The starting design is an antibody Fv, a VH (H:) paired with a VL (L:), and its target is a DUF4286 domain-containing protein from Barnesiella. Every statement about binding here, structures and outcomes alike, is a computed prediction; nothing has been measured. Residues are numbered sequentially along each chain.

Target sequence: MIIFNTTYHADNARKDEFIDWLKESYIPTVVEHGLLREPQLTRIFADNEDEGTSLSLQFKSPDTESLERWHEECGEALLAEMQKRFGDQVLGFSTLLEVIDL

Starting design: VH: QVQLQQSDAELVKPGASVKISCKASGYISNEQSIHWAKQKPEQGLEWIGYIVALFEKSKYNEKFKGKATLTADKSSSTAYMQLNSLTSEDSAVYFCKRGFFDHWGQGTTLTVSS VL: DIQMTQSPASLSVSVGETVTITCRASENIKNKLAWYQQKQGKSPQLLVYAASNLADGVPSRFSGSGSGTQYSLKINSLQSEDFGSYYCQHYLSFVSTFGGGTRLEIK

The modelled antibody sits across helical residues between target Leu67 and Lys84 and strand residues at Phe4 and Val90 to Leu96. The heavy chain does most of the work. In CDR-H1, H:Tyr27 and H:Asn30 reach the strand around target Gly92 to Ser94, while H:Glu31, H:Gln32 and H:Ser33 meet the helical side at His71, Gln83 and Glu76. In CDR-H2, H:Leu54 and H:Phe55 fill a greasy patch that includes target Phe4, Leu67 and Leu96, and H:Lys57 forms a salt bridge with target Glu68. In CDR-H3, H:Phe100 lies against target Glu76. The light chain adds L:Tyr49 against target Lys84 and L:Phe94 against target His71, Glu72 and Glu76.

### Round 1: H:Gln32 to Thr, H:Phe55 to Leu

H:Gln32, in CDR-H1, packs against target Leu79 and hydrogen-bonds to target Gln83. H:Phe55, in CDR-H2, packs against target Leu67, Glu68, His71 and Leu96. Predicted binding after this pair of mutations is the same, and the starting design remains the working design. H:Thr32 keeps only glancing contact with Leu79 and Gln83, and H:Leu55 loses Leu96 but holds the other three. Leucine is still greasy, which probably helps it stand in for phenylalanine.

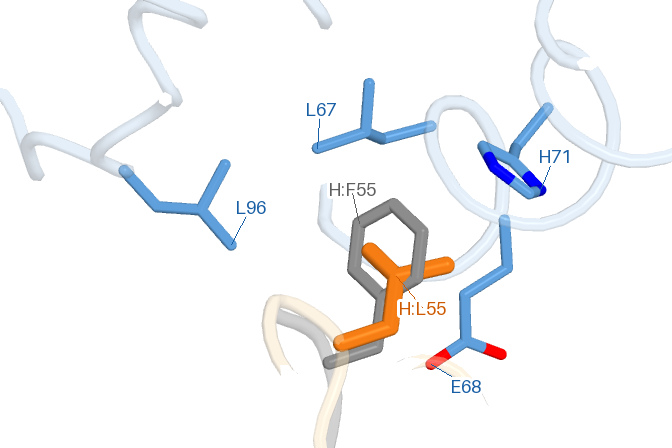
H:Phe55 to Leu near target Leu67, Glu68, His71 and Leu96, with the old side chain gray, the new one orange and the target blue. In every panel, a dashed line is a polar contact in that particular model; the description keeps to bonds found in a majority of the models.

### Round 2: H:Tyr27 to Val, H:Gln32 to Ile

H:Tyr27, in CDR-H1, packs against target Leu91 and Gly92, and its side chain hydrogen-bonds to the backbone of Gly92. H:Gln32 has the contacts described in Round 1. Scored the double variant; predicted verdict inconsequential, so neither mutation is kept. H:Val27 has only light contact with target Gln83 and Leu91, while H:Ile32 still packs on Leu79 without the hydrogen bond to Gln83. H:Val2 newly packs on Gln83, which may offset some of the loss.

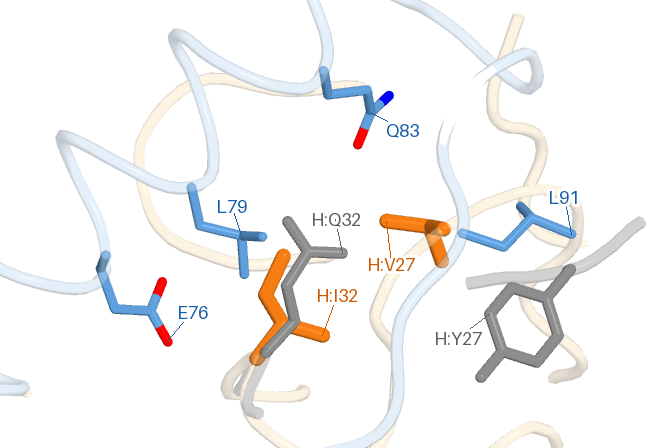
H:Tyr27 to Val and H:Gln32 to Ile near target Glu76, Leu79, Gln83 and Leu91, with the old binder laid onto the new pose.

### Round 3: H:Phe55 to Leu, L:Tyr49 to Ile

H:Phe55 is mutated again, now alongside L:Tyr49, a framework residue that packs against target Lys84. Scored the pair. Predicted verdict: loss. The working design stays unchanged. H:Leu55 makes the same contacts as in Round 1, but L:Ile49 has no lasting contact with the target. H:Glu31 gains packing on target Phe4. Since H:Phe55 to Leu was neutral beside a different partner, suspicion falls on L:Tyr49 to Ile, though it was never tried alone.

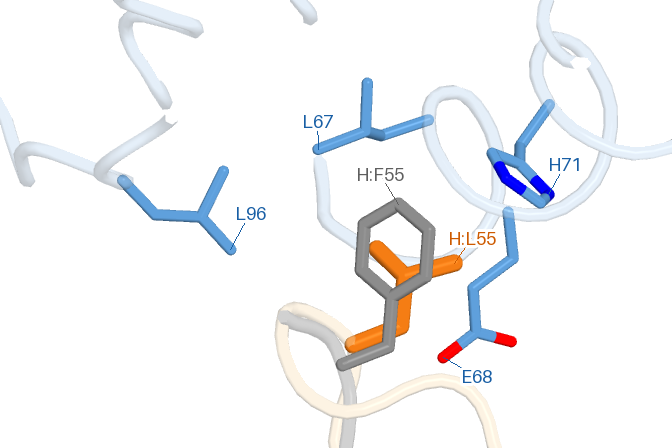
H:Phe55 to Leu near target Leu67, Glu68, His71 and Leu96.

### Round 4: H:Phe101 to Tyr, L:Phe94 to Leu

H:Phe101, in CDR-H3, only grazes target Ala80. L:Phe94, in CDR-L3, packs against target His71, Glu72 and Glu76. Now, when it comes to this pair, predicted binding to the target gets better, and both mutations enter the working design. H:Tyr101 grazes Lys84 as well as Ala80; L:Leu94 keeps Glu72 and Glu76 but gives up His71. Those contacts don't clearly account for the gain, and the two mutations cannot be separated.

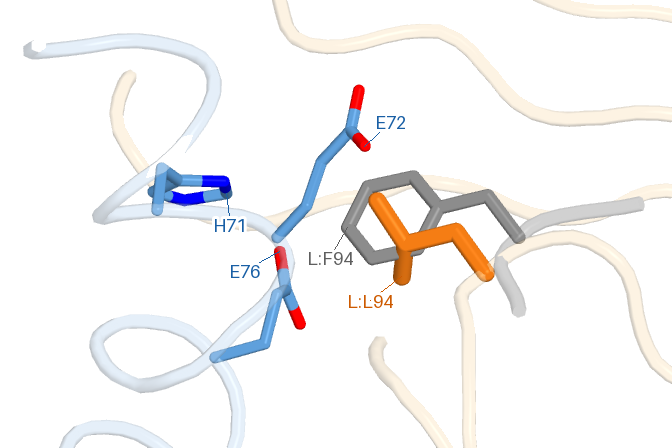
L:Phe94 to Leu near target His71, Glu72 and Glu76.

### Round 5: H:Gln32 to Phe, L:Leu94 to Lys

In the working design, H:Gln32 packs on target Leu79, and L:Leu94 packs on target Glu72 and Glu76. Predicted binding with H:Phe32 and L:Lys94 is unchanged, and the working design stands. H:Phe32 packs on Leu79 and Ala80. L:Lys94 merely brushes Glu72, despite the opposite charge, while L:Asp56 gains a salt bridge with target Lys84. These gains and losses may balance out.

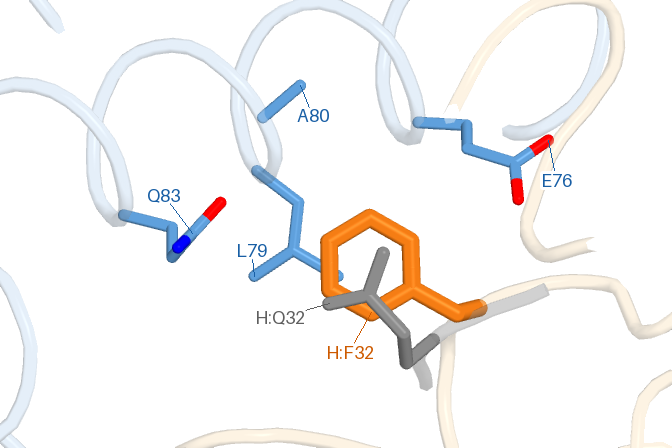
H:Gln32 to Phe near target Glu76, Leu79, Ala80 and Gln83.

### Round 6: H:Leu54 to Tyr, H:Phe55 to Trp

These CDR-H2 neighbors share the greasy patch. H:Leu54 packs on target Phe4, Ser94 and Leu96; H:Phe55 packs on Leu67, Glu68, His71 and Leu96. Scored the Tyr54–Trp55 variant; predicted verdict strongly detrimental, and neither mutation is carried forward. The model yields no dependable pose, so there are no new contacts to compare. Two larger side chains may be too much for this patch, but which one does the harm is unknown.

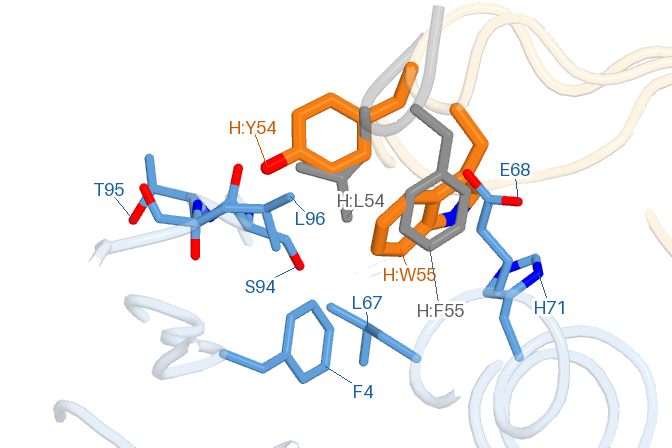
H:Leu54 to Tyr and H:Phe55 to Trp near target Phe4, Leu67, Glu68, His71, Ser94, Thr95 and Leu96.

### Round 7: H:Phe100 to Leu, L:Ser93 to Arg

H:Phe100, in CDR-H3, packs on target Glu76 and Ala77. L:Ser93, in CDR-L3, has no steady contact with the target. Scored both together. Predicted verdict: gain. The working design now carries H:Leu100 and L:Arg93. H:Leu100 keeps both of the old contacts, L:Arg93 lightly touches target Glu72 and Glu73, and H:Ser29 packs on Leu79. Arginine's positive charge plausibly suits those two acids, but the credit cannot be divided.

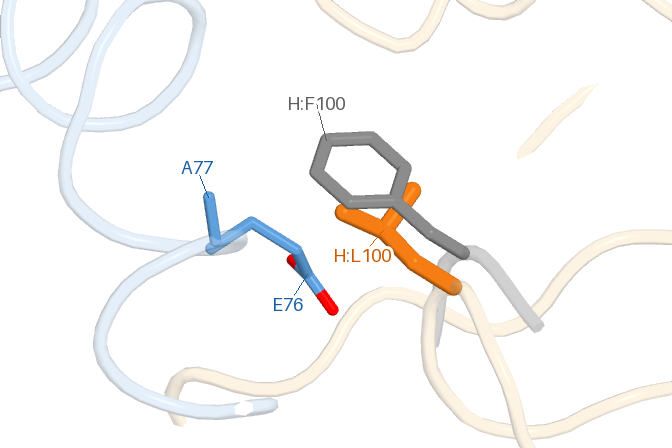
H:Phe100 to Leu near target Glu76 and Ala77.

### Round 8: H:Glu31 to Tyr, L:Leu94 to Gly

H:Glu31, in CDR-H1, packs on target His71 and Leu79, and its backbone hydrogen-bonds to His71. L:Leu94 packs on Glu72 and Glu76. Now, with H:Tyr31 and L:Gly94, predicted binding to the target gets far worse, and the working design is kept. H:Tyr31 retains the old contacts and adds Phe4, whereas L:Gly94 only brushes Glu72. Glycine has no side chain to pack, which may contribute, but H:Tyr31 is not cleared.

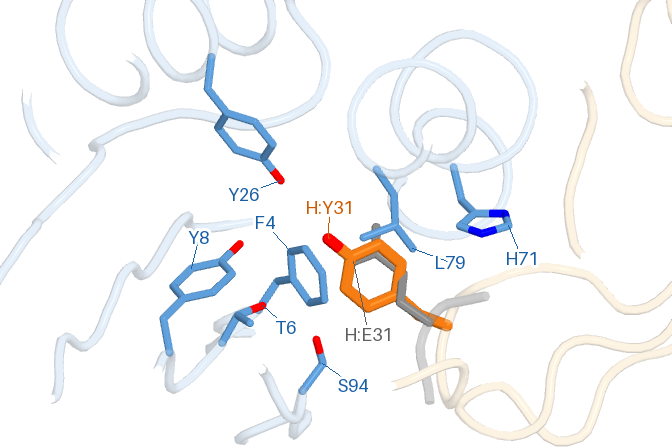
H:Glu31 to Tyr near target Phe4, Thr6, Tyr8, Tyr26, His71, Leu79 and Ser94.

### Round 9: H:Tyr27 to Lys, L:Ser96 to Trp

H:Tyr27 still packs on target Leu91 and Gly92 and hydrogen-bonds to the Gly92 backbone. L:Ser96, in CDR-L3, makes no steady contact. Predicted binding after these mutations is the same, so neither is adopted. H:Lys27 barely reaches Leu91, and L:Trp96 stays off the target. L:Arg93 gains a salt bridge with Glu72, while H:Leu100 loses Glu76 and Ala77 and L:Tyr49 loses its packing on Lys84. The contacts alone do not explain why this comes out even.

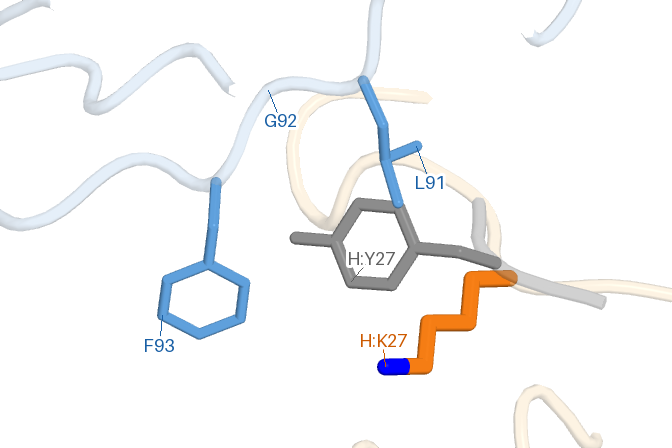
H:Tyr27 to Lys near target Leu91, Gly92 and Phe93.

### Round 10: L:Arg93 to Asn, L:Ser96 to Leu

L:Arg93 lies lightly against target Glu72 and Glu73; L:Ser96 has no steady contact. Scored the Asn93–Leu96 variant; predicted verdict inconsequential, and the working design keeps arginine and serine. L:Asn93 touches only Glu72, lightly, and L:Leu96 touches nothing steadily. Little contact existed to be lost, which fits the flat result.

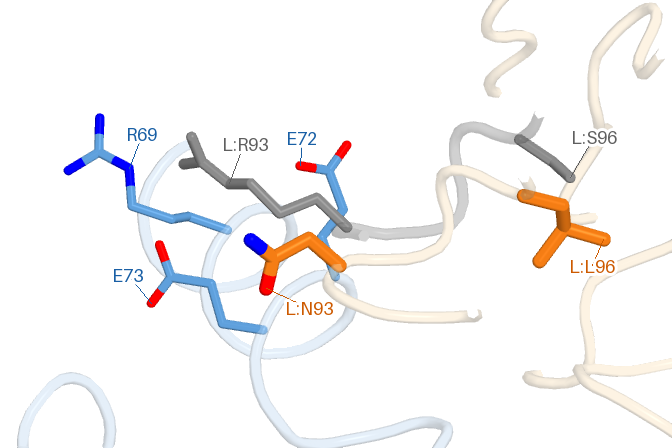
L:Arg93 to Asn and L:Ser96 to Leu near target Arg69, Glu72 and Glu73.

### Round 11: H:Ser33 to Leu, H:Tyr101 to Arg

H:Ser33, in CDR-H1, hydrogen-bonds to target Glu76 through both its backbone and its side chain. H:Tyr101 packs on Ala80. Scored the pair. Predicted verdict: a large loss. Both mutations are dropped. No trustworthy pose emerges, so the new contacts are unknown. Leucine cannot replace the serine side chain's hydrogen bond, a likely part of the problem, though H:Arg101 may share the blame.

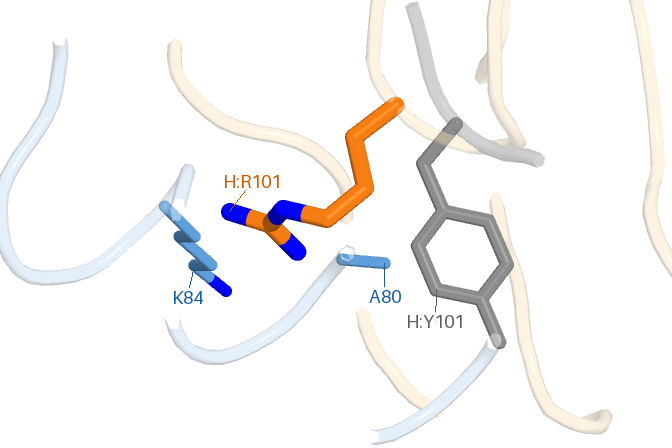
H:Tyr101 to Arg near target Ala80 and Lys84, with the variant laid onto the earlier design's pose.

### Round 12: H:Ile28 to Val, H:Ser58 to Ala

H:Ile28 in CDR-H1 and H:Ser58 in CDR-H2 both lack steady target contact. Now, when it comes to this pair of small trims, predicted binding to the target gets better, and both join the working design. Neither new residue touches the target steadily. Elsewhere, H:Lys59 loses a salt bridge with Glu72, L:Tyr49 its packing on Lys84, and L:Leu94 its packing on Glu76. The contacts do not explain the gain.

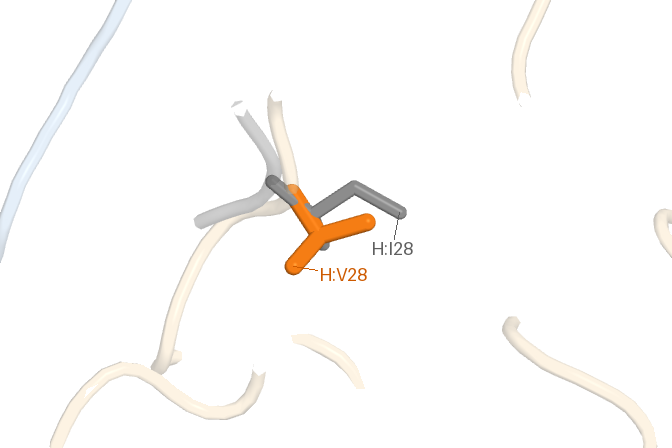
H:Ile28 to Val, with no target residue close enough to be drawn.

### Round 13: H:Ser33 to Trp, L:Tyr49 to Phe

H:Ser33 holds its paired hydrogen bonds to target Glu76, and L:Tyr49 now hydrogen-bonds to target Lys84. Predicted binding with H:Trp33 and L:Phe49 is far weaker, and the working design is unchanged. The modelled pose is too uncertain to read contacts from. Tryptophan is much bulkier than serine, so crowding at position 33 is a reasonable suspicion; L:Phe49 also lacks tyrosine's hydroxyl.

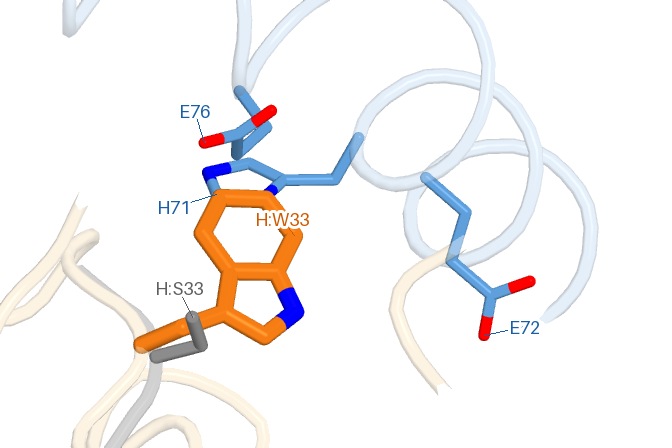
H:Ser33 to Trp near target His71, Glu72 and Glu76.

### Round 14: L:Arg93 to Ile, L:Leu94 to Phe

L:Arg93 brushes target Glu72, and L:Leu94 packs on it. Scored the Ile93–Phe94 variant; predicted verdict detrimental, so the working design retains Arg93 and Leu94. L:Ile93 packs on Glu72. L:Phe94 packs on His71, Glu72 and Glu76, with a backbone hydrogen bond to Glu72, but H:Glu31 loses its packing on His71. More light-chain contact does not bring a better prediction here; swapping a positive charge for a greasy side chain beside acids may be one reason.

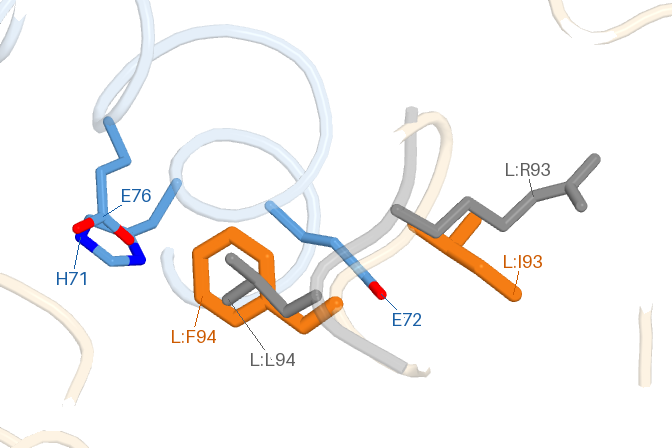
L:Arg93 to Ile and L:Leu94 to Phe near target His71, Glu72 and Glu76.

### Round 15: H:Leu100 to Val, L:Leu94 to Ser

H:Leu100 packs on target Glu76 and Ala77, and L:Leu94 on Glu72. Scored the two together. Predicted verdict: loss. Both leucines stay. H:Val100 loses Ala77, as its shorter side chain might suggest. L:Ser94 gains hydrogen bonds to Glu72 and Glu76, and H:Lys59 a salt bridge with Glu72, but H:Leu54 loses Phe4 and Thr95. The added polar contacts evidently do not make up the difference in the prediction.

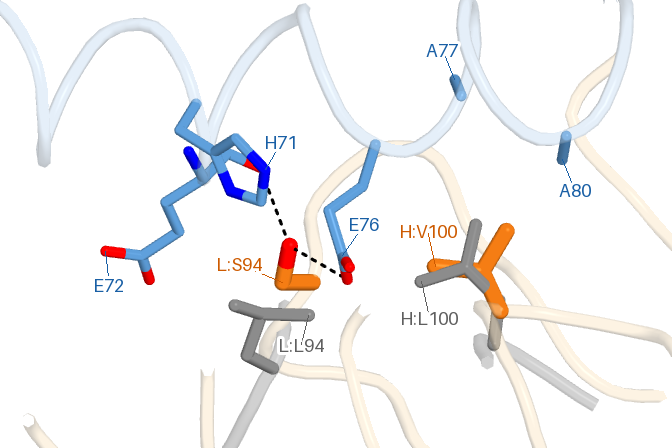
H:Leu100 to Val and L:Leu94 to Ser near target His71, Glu72, Glu76, Ala77 and Ala80.

### Round 16: H:Ser33 to Phe, L:Tyr49 to Lys

H:Ser33 and L:Tyr49 again start from their hydrogen bonds to target Glu76 and Lys84. Now, with H:Phe33 and L:Lys49, predicted binding to the target gets far worse, and neither mutation survives. Again there is no reliable pose. Phenylalanine is large and cannot hydrogen-bond through its side chain, while L:Lys49 sets one positive charge near another. Either could hurt.

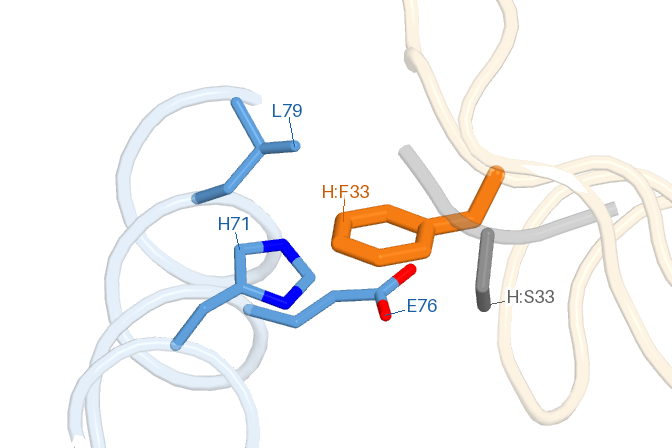
H:Ser33 to Phe near target His71, Glu76 and Leu79, with the variant laid onto the earlier design's pose.

### Round 17: H:Tyr101 to Leu, L:Ser96 to Trp

H:Tyr101 has no steady target contact in the current pose, and neither does L:Ser96. Predicted binding after this pair of mutations is weaker, so the working design keeps both original residues. H:Leu101 packs on target Lys84, L:Leu94 regains Glu76 and H:Lys59 regains its salt bridge with Glu72, but H:Leu100 loses Ala77. L:Trp96 was neutral beside another partner, which casts some doubt on H:Leu101 without settling the matter.

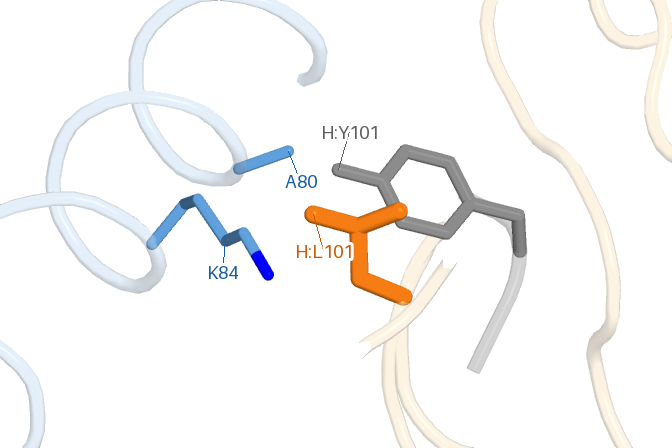
H:Tyr101 to Leu near target Ala80 and Lys84, with the old binder laid onto the new pose.

### The final design

The overall best is the working design from Round 12, with H:Val28, H:Ala58, H:Leu100, H:Tyr101, L:Arg93 and L:Leu94. It is predicted to bind far better than the starting design.

Final design: VH: QVQLQQSDAELVKPGASVKISCKASGYVSNEQSIHWAKQKPEQGLEWIGYIVALFEKAKYNEKFKGKATLTADKSSSTAYMQLNSLTSEDSAVYFCKRGLYDHWGQGTTLTVSS VL: DIQMTQSPASLSVSVGETVTITCRASENIKNKLAWYQQKQGKSPQLLVYAASNLADGVPSRFSGSGSGTQYSLKINSLQSEDFGSYYCQHYLRLVSTFGGGTRLEIK

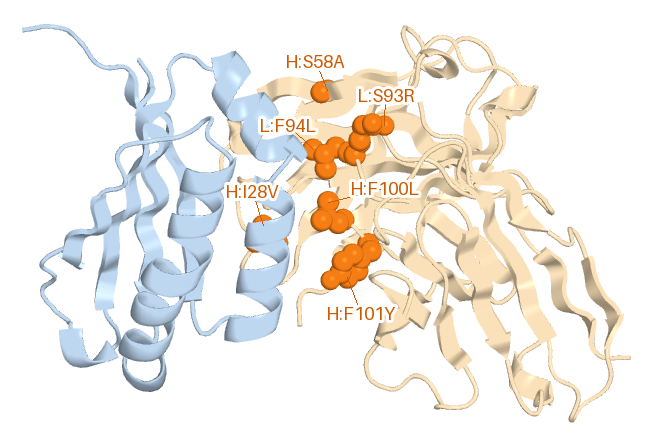
The whole final complex, with the target pale blue, the binder pale orange and the side chains that differ from the start as orange spheres.

### What this target wants from a binder

The predictions favor a heavy chain that carries the interface. At H:Ser33, they favor a small polar residue facing target Glu76: Leu, Trp and Phe all coincide with large losses, each beside a different partner mutation. At H:54 and H:55, they favor greasy side chains of moderate size against target Phe4, Leu67 and Leu96. Leucine at 55 can be tolerated, but the joint change to Tyr54 and Trp55 is one to avoid.

At H:100, leucine against target Glu76 and Ala77 looks suitable, with valine less promising. At L:94, leucine beside Glu72 is the safest choice; lysine came out even, while Gly, Phe and Ser all appeared in losing pairs. L:Tyr49, near target Lys84, is best left alone, since Ile, Phe and Lys each came with a loss, though never by themselves. H:Tyr101 also merits keeping, with the same caution.

Other positions look more forgiving. H:Gln32 accepts Thr, Ile or Phe, and H:Tyr27 accepts Val or Lys, without a predicted change in the pairs tried. H:Asn30 and H:Lys57 were never mutated, but their modelled contacts with target Ser94 and Glu68 are a reason to preserve them. Finally, the improvement at H:28 and H:58, away from any steady contact, is a reminder that counting what touches the target does not fully predict what helps.